# A minibinder against a PROP1-like PPR domain-containing protein

The target is a PROP1-like PPR domain-containing protein from Stephania, possibly just one domain of it.

Target sequence: MELNNHTKEITEKNKKKKKTLTLEAQLMYDLGTCSKSNDLSRALSLYDDAISRNLRLNHNHFNTLLYICSNSLTSAPNSTKTSTIDKGFGIFDRMIAQGINPTEAAITAVARLAAAKGTATWRSNW

Starting design, a 71-residue minibinder: DLKEALEKLKKAIKNDDMVAILRQLRKIIDLTKESPEVEELFERFEKAASNPGANIKDLKEIAKEFIDVLD

Predicted starting complex, target first:
Amino acid sequence: MELNNHTKEITEKNKKKKKTLTLEAQLMYDLGTCSKSNDLSRALSLYDDAISRNLRLNHNHFNTLLYICSNSLTSAPNSTKTSTIDKGFGIFDRMIAQGINPTEAAITAVARLAAAKGTATWRSNW
Amino acid sequence: DLKEALEKLKKAIKNDDMVAILRQLRKIIDLTKESPEVEELFERFEKAASNPGANIKDLKEIAKEFIDVLD
């Protein structure tokens, strides 16, 4: 093993790890901004972009996304509620598929999505 | 089918598995016919979930009532 090659490999490994952590931190900051401004549309766009880049989301990313989805239901027109609910369920399903155990806050957010789905279904039949 | 979803809901409640409970409630919404009793249960579920002091125990108790109404 050449010392120069070993040092170069370590340096490149550290750069790749640092880039990944920066992307995770940037996403968390941006989602936090979306949460403060109740910007569901941007939050979902950020989520879709992160998934397209194969970025592995952590517990805080998922919790913030689910919170924004559930919190947006109170102000959403009926025509966008179904879309928001379906996207929220998809985010929750991915969280579970990644093996991340949801907190009580995440469970409560998803419970609000499920309840809204039930009430929206019955109202649309009238 | 609805019978299968209700059996899985019963098991999820017994195991205290809120993820499985919510998964089966999502299926039950798609499988149930119009029912004032089911609509009332979803309204109560929404109110409990939206309460600032939301309590997982309360949500689980309402989930049990879906079994009583539909089974």
């Amino acid at each position: 093993m050449e010392l120069n090659n070993h040092t170069k490999e370590i340096t490149e490994k550290n750069k790749k790890k640092k880039k990944t952590l920066t992307l995770e931190a940037q996403l968390m900051y941006d989602l936090g901004t979306c949460s403060k401004s109740n910007d569901l549309s941007r939050a979902l766009s950020l989520y879709d972009d992160a998934i397209s880049r194969n970025l592995r989301l952590n517990h805080n990313h998922f919790n913030t996304l689910l919170y924004i989805c559930s919190n947006s239901l109170t102000s959403a027109p009926n025509s966008t509620k179904t879309s928001t609910i379906d996207k929220g369920f998809g985010i929750f399903d991915r969280m579970i598929a990644q093996g991340i155990n949801p907190t009580e806050a995440a469970i409560t957010a998803v419970a609000r999505l499920a309840a809204a789905k039930g009430t929206a279904t019955w109202r649309s039949n009238w | 089918d609805l019978k299968e979803a209700l059996e899985k809901l019963k098991k999820a409640i017994k195991n205290d598995d809120m993820v499985a409970i919510l998964r089966q409630l999502r299926k039950i919404i798609d499988l149930t016919k119009e029912s004032p009793e089911v609509e009332e249960l979803f309204e109560r579920f929404e109110k409990a979930a939206s309460n600032p002091g939301a309590n997982i125990k309360d949500l689980k108790e309402i989930a049990k009532e879906f079994i009583d109404v539909l089974d």

The binder's second helix lays M18, V19 and L22 on a hydrophobic target patch that includes F92, I96, I107 and V110, while its R26 and D30 form salt bridges with target D93 and K117. Its third helix runs along target A111, A115, G118 and W122, and its fourth puts I56 against target E104 and I107.

Nothing here comes from experiment, as every structure and outcome is computed. Each mutant is built from and compared with the template, meaning the best design so far. Swaps are always in the binder.

## 1. L22V

How does predicted binding shift, if at all, with L22V?

It shifts upward, and this mutant becomes the template. Leucine lies against target I107, V110 and A111, whereas the shorter valine keeps only V110. Binder R23 gains a salt bridge to target D93 and binder F45 spreads onto A114 and A115, though binder I29 leaves K117 and G118. The smaller side chain may let the helices settle more comfortably.

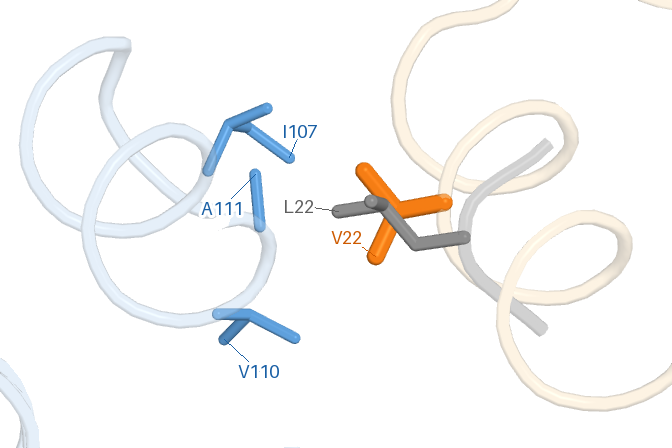
L22V beside target I107, V110 and A111, with the old side chain gray, the new one orange and target residues blue. These views use one predicted model apiece and draw its polar contacts as dashes; a bond that most other predictions lack is treated as absent in the text.

## 2. V22A

Is binding expected to be preserved with V22A?

No, it is predicted to fall sharply. Valine rests on target V110, but with alanine the binder has no reliable placement. Position 22 seems to need enough hydrophobic bulk to reach the target, and a lone methyl group probably falls short.

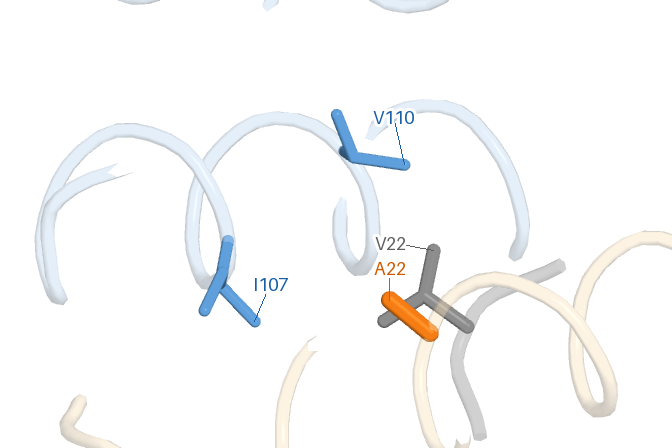
V22A near target I107 and V110.

## 3. A49L, A54G, L59Y

Up, down or flat: modelled binding after A49L, A54G and L59Y?

Far down, with no dependable docked arrangement. In the template, binder A49 sits against target A111 and R112, A54 grazes T108, and L59 covers T108 and A111. Leucine and tyrosine may crowd this close fit, and glycine may loosen the loop, but their effects cannot be separated.

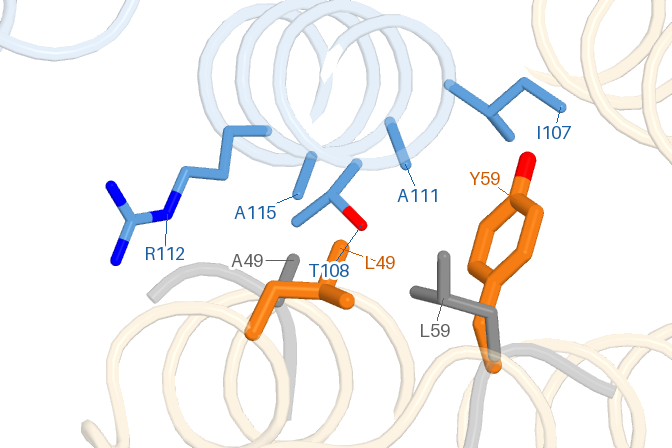
A49L and L59Y around target T108, A111 and R112.

## 4. E34K, E39K, E46S

Do E34K, E39K and E46S give the target a stronger predicted partner?

No, a much weaker one. Binder K34 only brushes the target, losing the glutamate's hydrogen bond to N125. K39 still leans on target W122 but no longer hydrogen-bonds to it. S46 gives up a hydrogen bond to target T119 and a salt bridge to R123. The combined loss may matter more than any single swap.

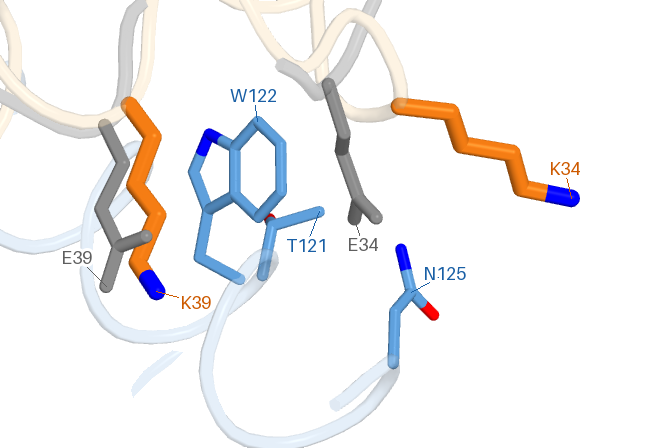
E34K and E39K near target W122 and N125.

## 5. R26V, E34N, I56W

Going by the predictions, would I regret ordering R26V with E34N and I56W?

Probably, since computed binding gets much worse and the complex becomes uncertain. Valine cannot reproduce binder R26's salt bridge to target D93. The other swaps shorten the side chain facing target W122 and N125 and put a large ring where isoleucine meets E104 and I107. Any of these could contribute.

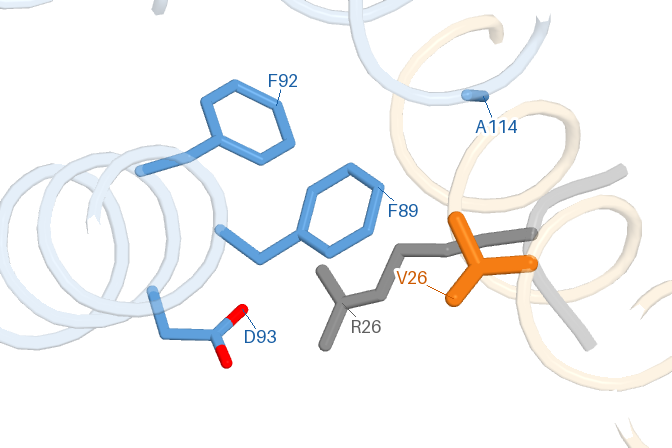
R26V near target F89, F92 and D93.

## 6. E39Q

Which way does E39Q move predicted binding, if at all?

It moves downward. Like glutamate, glutamine lies against target W122 and hydrogen-bonds to it, although binder E34 slips off that ring. So small a change in contacts does not clearly explain the drop.

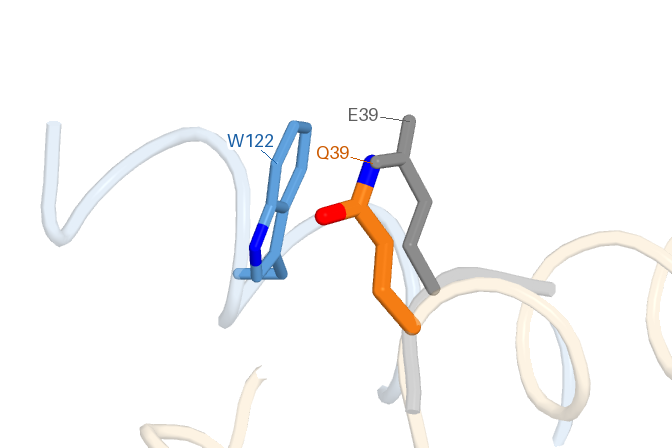
E39Q beside target W122.

## 7. D30W, F45Y, N51W

Does modelled binding hold up under D30W, F45Y and N51W?

No, it is greatly reduced, and no trustworthy pose emerges. D30W removes the charge that pairs with target K117. F45Y adds a hydroxyl to the ring covering target A111, A114 and A115, and N51W adds bulk at a light contact with R112. This mutant cannot tell those causes apart.

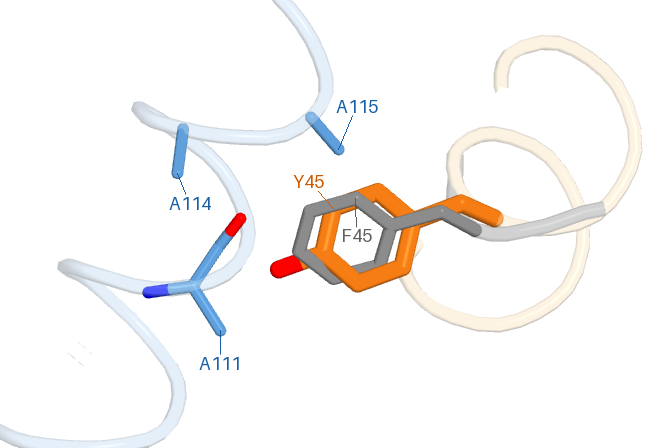
F45Y by target A111, A114 and A115, with the mutant laid onto the earlier design's pose.

## 8. R23L, R26W, E46K

After R23L, R26W and E46K, is predicted binding up, down or flat?

Steeply down, and the binder's position is unresolved. The template's R23 and R26 both pair with target D93, which hydrophobic replacements cannot do. E46K also turns the partner of target R123 into a like charge. Lost charge pairing is a plausible cause, though no swap is isolated.

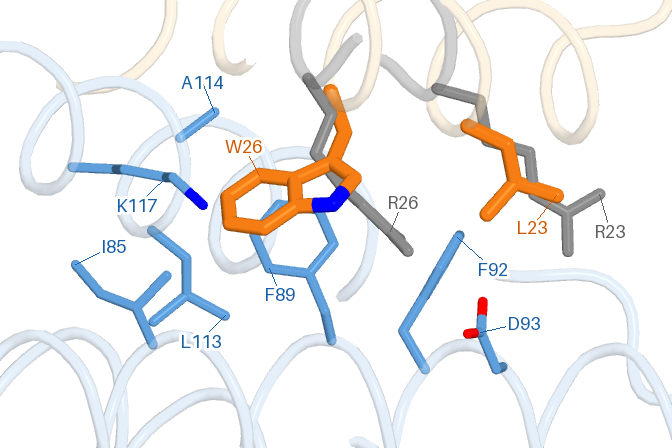
R26W and R23L near target F89, F92 and D93.

## 9. F45Y

Does F45Y alone make a stronger partner in the model?

No, a far weaker one. Tyrosine covers target A111, A114 and A115 just as phenylalanine does, and binder N55 even picks up T108, so the contacts do not account for the loss. Perhaps the hydroxyl is hard to accommodate on this nonpolar surface.

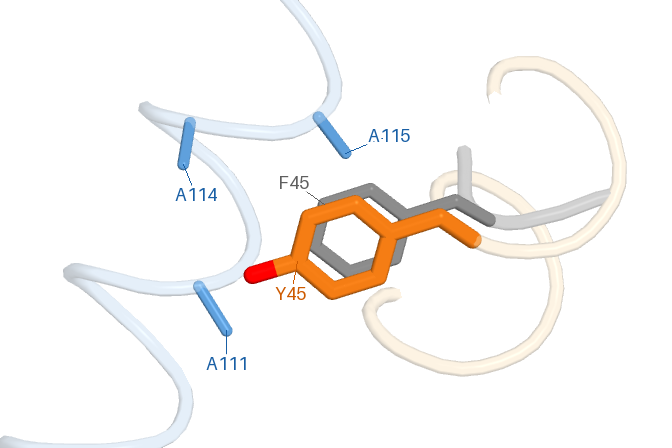
F45Y against target A111, A114 and A115.

## 10. F45W

Is F45W an order I'd regret, judging by computed binding?

Probably, because predicted binding gets far worse. Tryptophan keeps target A111 and A115 and hydrogen-bonds to the A111 backbone, but loses A114. Binder I29 regains target K117. Together with the tyrosine result, this suggests that the alanine patch suits phenylalanine better than a larger ring bearing a polar group.

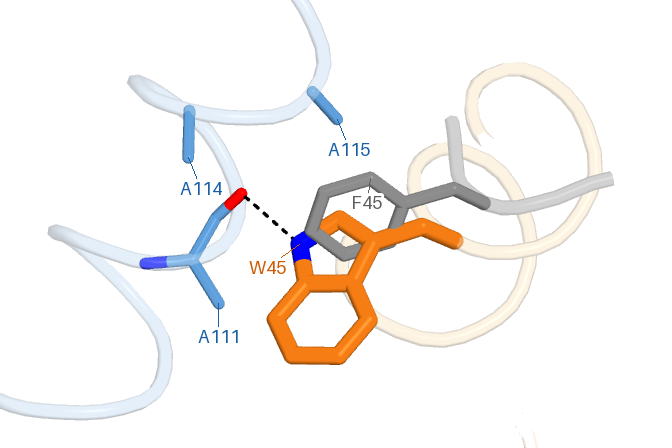
F45W against target A111, A114 and A115.

## 11. E7K, M18I, K33P

What shift, if any, is predicted for E7K, M18I and K33P?

There is essentially none, so the template stays. Binder positions 7 and 33 have no lasting target contact before or after, and isoleucine takes over methionine's hydrophobic contact with target I107. Binder V19 leaves target F92, R23 loses its salt bridge to D93, and L59 leaves A111, all at little apparent net cost.

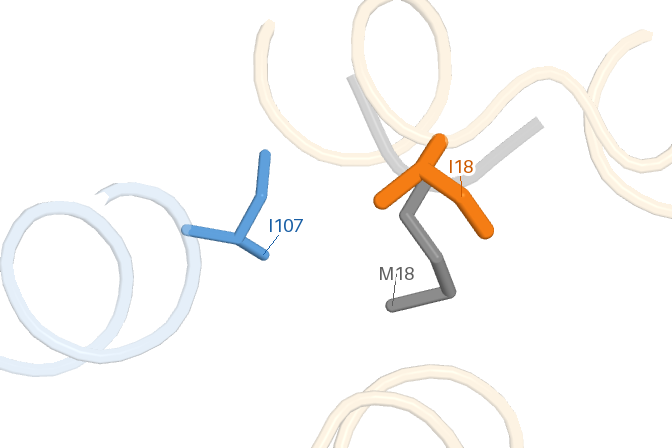
M18I beside target I107.

## 12. R23I, E34D, E39R

Is computed binding preserved with R23I, E34D and E39R?

No, it is reduced. Binder I23 loses the arginine's contacts with target D93 and I96 and merely grazes F92. The shorter D34 keeps the hydrogen bond to target N125 but leaves W122, while R39 rests on W122 without a hydrogen bond. Binder K33 gains target T121. The losses may add up, but none can be singled out.

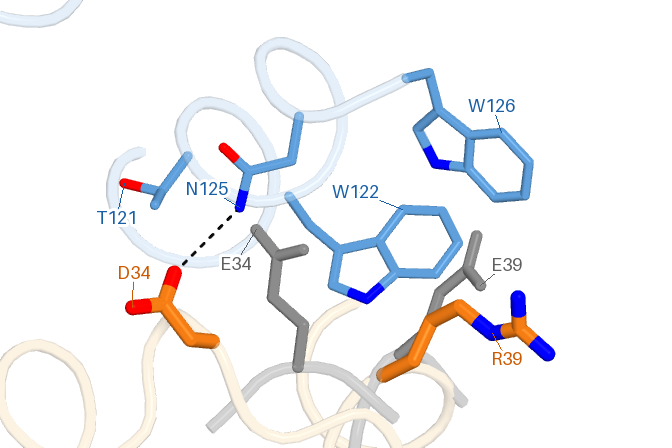
E34D and E39R near target T121, W122 and N125.

## 13. F45Y, E46D, S50V

Up, down or flat: expected binding with F45Y, E46D and S50V?

Well down, with no convincing complex. Aspartate shortens binder position 46's reach toward target T119 and R123, and valine replaces a serine that only skims R112. F45Y already causes a large predicted loss alone, so this says little about the other swaps.

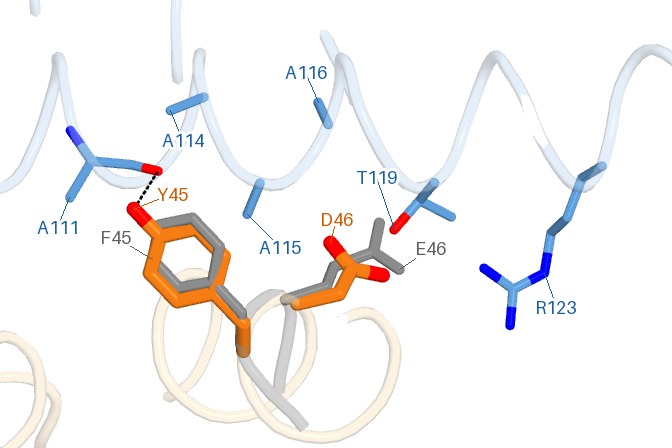
F45Y and E46D near target A111, A115, T119 and R123.

## 14. D30E, E34W, N51D

Is a mutant with D30E, E34W and N51D predicted to be a stronger partner?

No, a roughly equivalent one, and it is not carried forward. Binder E30 keeps the negative charge and the salt bridge to target K117, and D51 still just skims R112. W34 gives up the hydrogen bond to target N125 but lies on W122, where binder V38 joins it. Added packing may offset the lost bond.

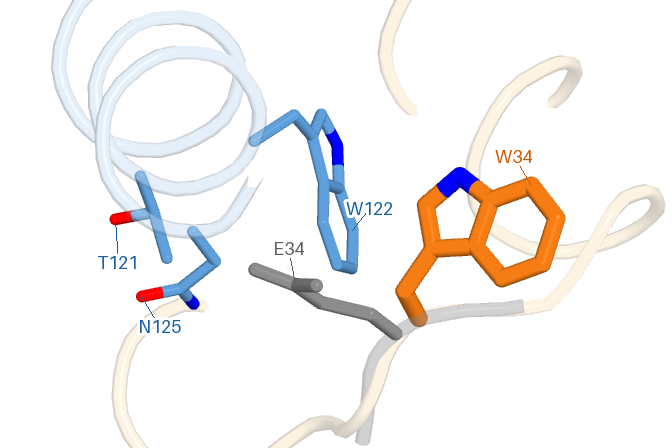
E34W near target T121, W122 and N125.

## 15. K33E, E39R, I56T

Would the predictions make me regret ordering K33E, E39R and I56T?

No, modelled binding improves, and all three swaps enter the template. Binder T56 keeps isoleucine's packing on target E104 and I107 and adds side-chain and backbone hydrogen bonding with E104. Threonine, branched like isoleucine but bearing a hydroxyl, seems well suited to this partly charged spot.

Binder R39 lies on target W122 without the glutamate's hydrogen bond, and binder E43 now meets that ring too. Position 33 still has no lasting contact. The credit belongs to the set, especially as E39R also appears in the weaker mutant 12.

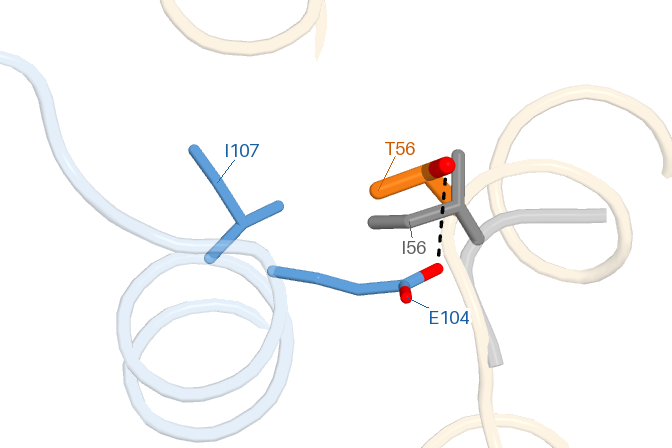
I56T beside target E104 and I107.

## 16. R26E, F42L, A49K

How does computed binding respond to R26E, F42L and A49K?

It shifts far downward, leaving the pose in doubt. R26E faces target D93 with a like charge, and A49K puts a long, positive side chain in the close fit against A111 and R112. F42L trims the residue covering target G118. Repulsion and crowding are plausible, but neither is tested alone.

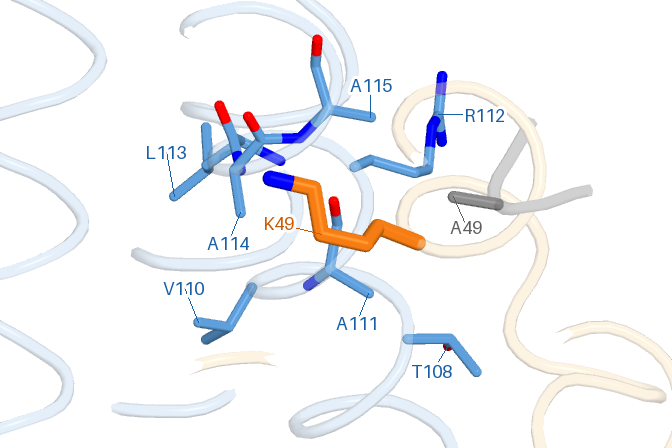
A49K near target A111 and R112, with the mutant laid onto the earlier design's pose.

## 17. V19D, R26G, S50D

Is predicted binding maintained with V19D, R26G and S50D?

No, it drops heavily, and the binder cannot be placed with confidence. V19D brings a charge to the hydrophobic patch of target F92, I96 and P102. R26G removes contacts with F89 and D93 and may weaken the binder's helix. S50D changes only a glancing contact with R112, making it the least obvious suspect.

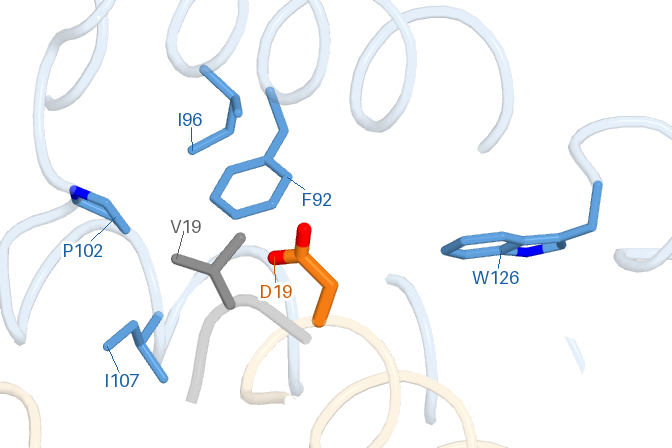
V19D near target F92, I96 and P102.

## 18. F42L, E46A, A54F

With F42L, E46A and A54F, is modelled binding up, down or flat?

Up, and this mutant becomes the template. Binder A54 hardly reaches target T108, whereas phenylalanine lies on both T108 and A111. L42 still covers target G118, and A46 gives up the glutamate's bonds to T119 and R123.

Binder I29 gains target K117, and N51 forms a backbone hydrogen bond with R112. Binder F45 and A49 leave target A111, and L59 leaves T108. The new ring may take over that surface and outweigh the lost polar contacts, though no mutant isolates it.

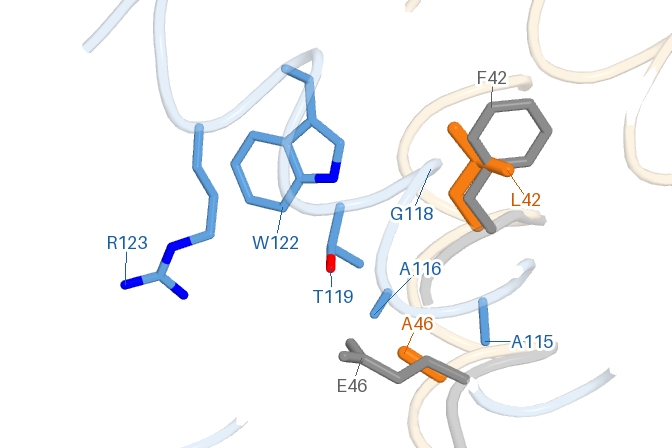
E46A and F42L near target A115, G118, T119 and R123.

## What the target wants

The best design overall is mutant 18, which carries L22V, K33E, E39R, F42L, E46A, A54F and I56T. It is predicted to bind far better than the start, with a confidently modelled interface.

Final sequence: DLKEALEKLKKAIKNDDMVAIVRQLRKIIDLTEESPEVRELLERFAKAASNPGFNTKDLKEIAKEFIDVLD

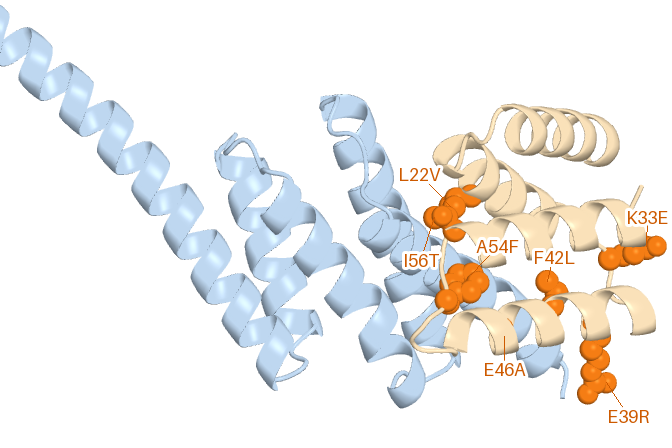
The whole final complex, with the target pale blue, the binder pale orange and side chains that differ from the start as orange spheres.

The predictions favor a hydrophobic center with carefully sized side chains. Binder M18 and V19 cover the patch around target F92, I96 and I107. The clearest preferences, seen in single swaps, are valine over leucine or alanine at binder position 22, and phenylalanine over tyrosine or tryptophan at 45.

Around that center, they favor complementary charges: binder R23 and R26 facing target D93, and an acidic residue at 30 facing K117. The best design also has a small A49 against target R112, an aromatic F54 on T108 and A111, a hydrogen-bonding T56 at E104, and the long side chains of R39 and E43 along W122. The evidence for these comes from contacts and combined swaps, so it is less firm. Binder positions 34 and 46 appear to allow some variation.

The predictions argue against replacing binder R26, enlarging A49 or putting a charge at 19, although each is tried only alongside other swaps. They also disfavor glutamine in place of glutamate at 39.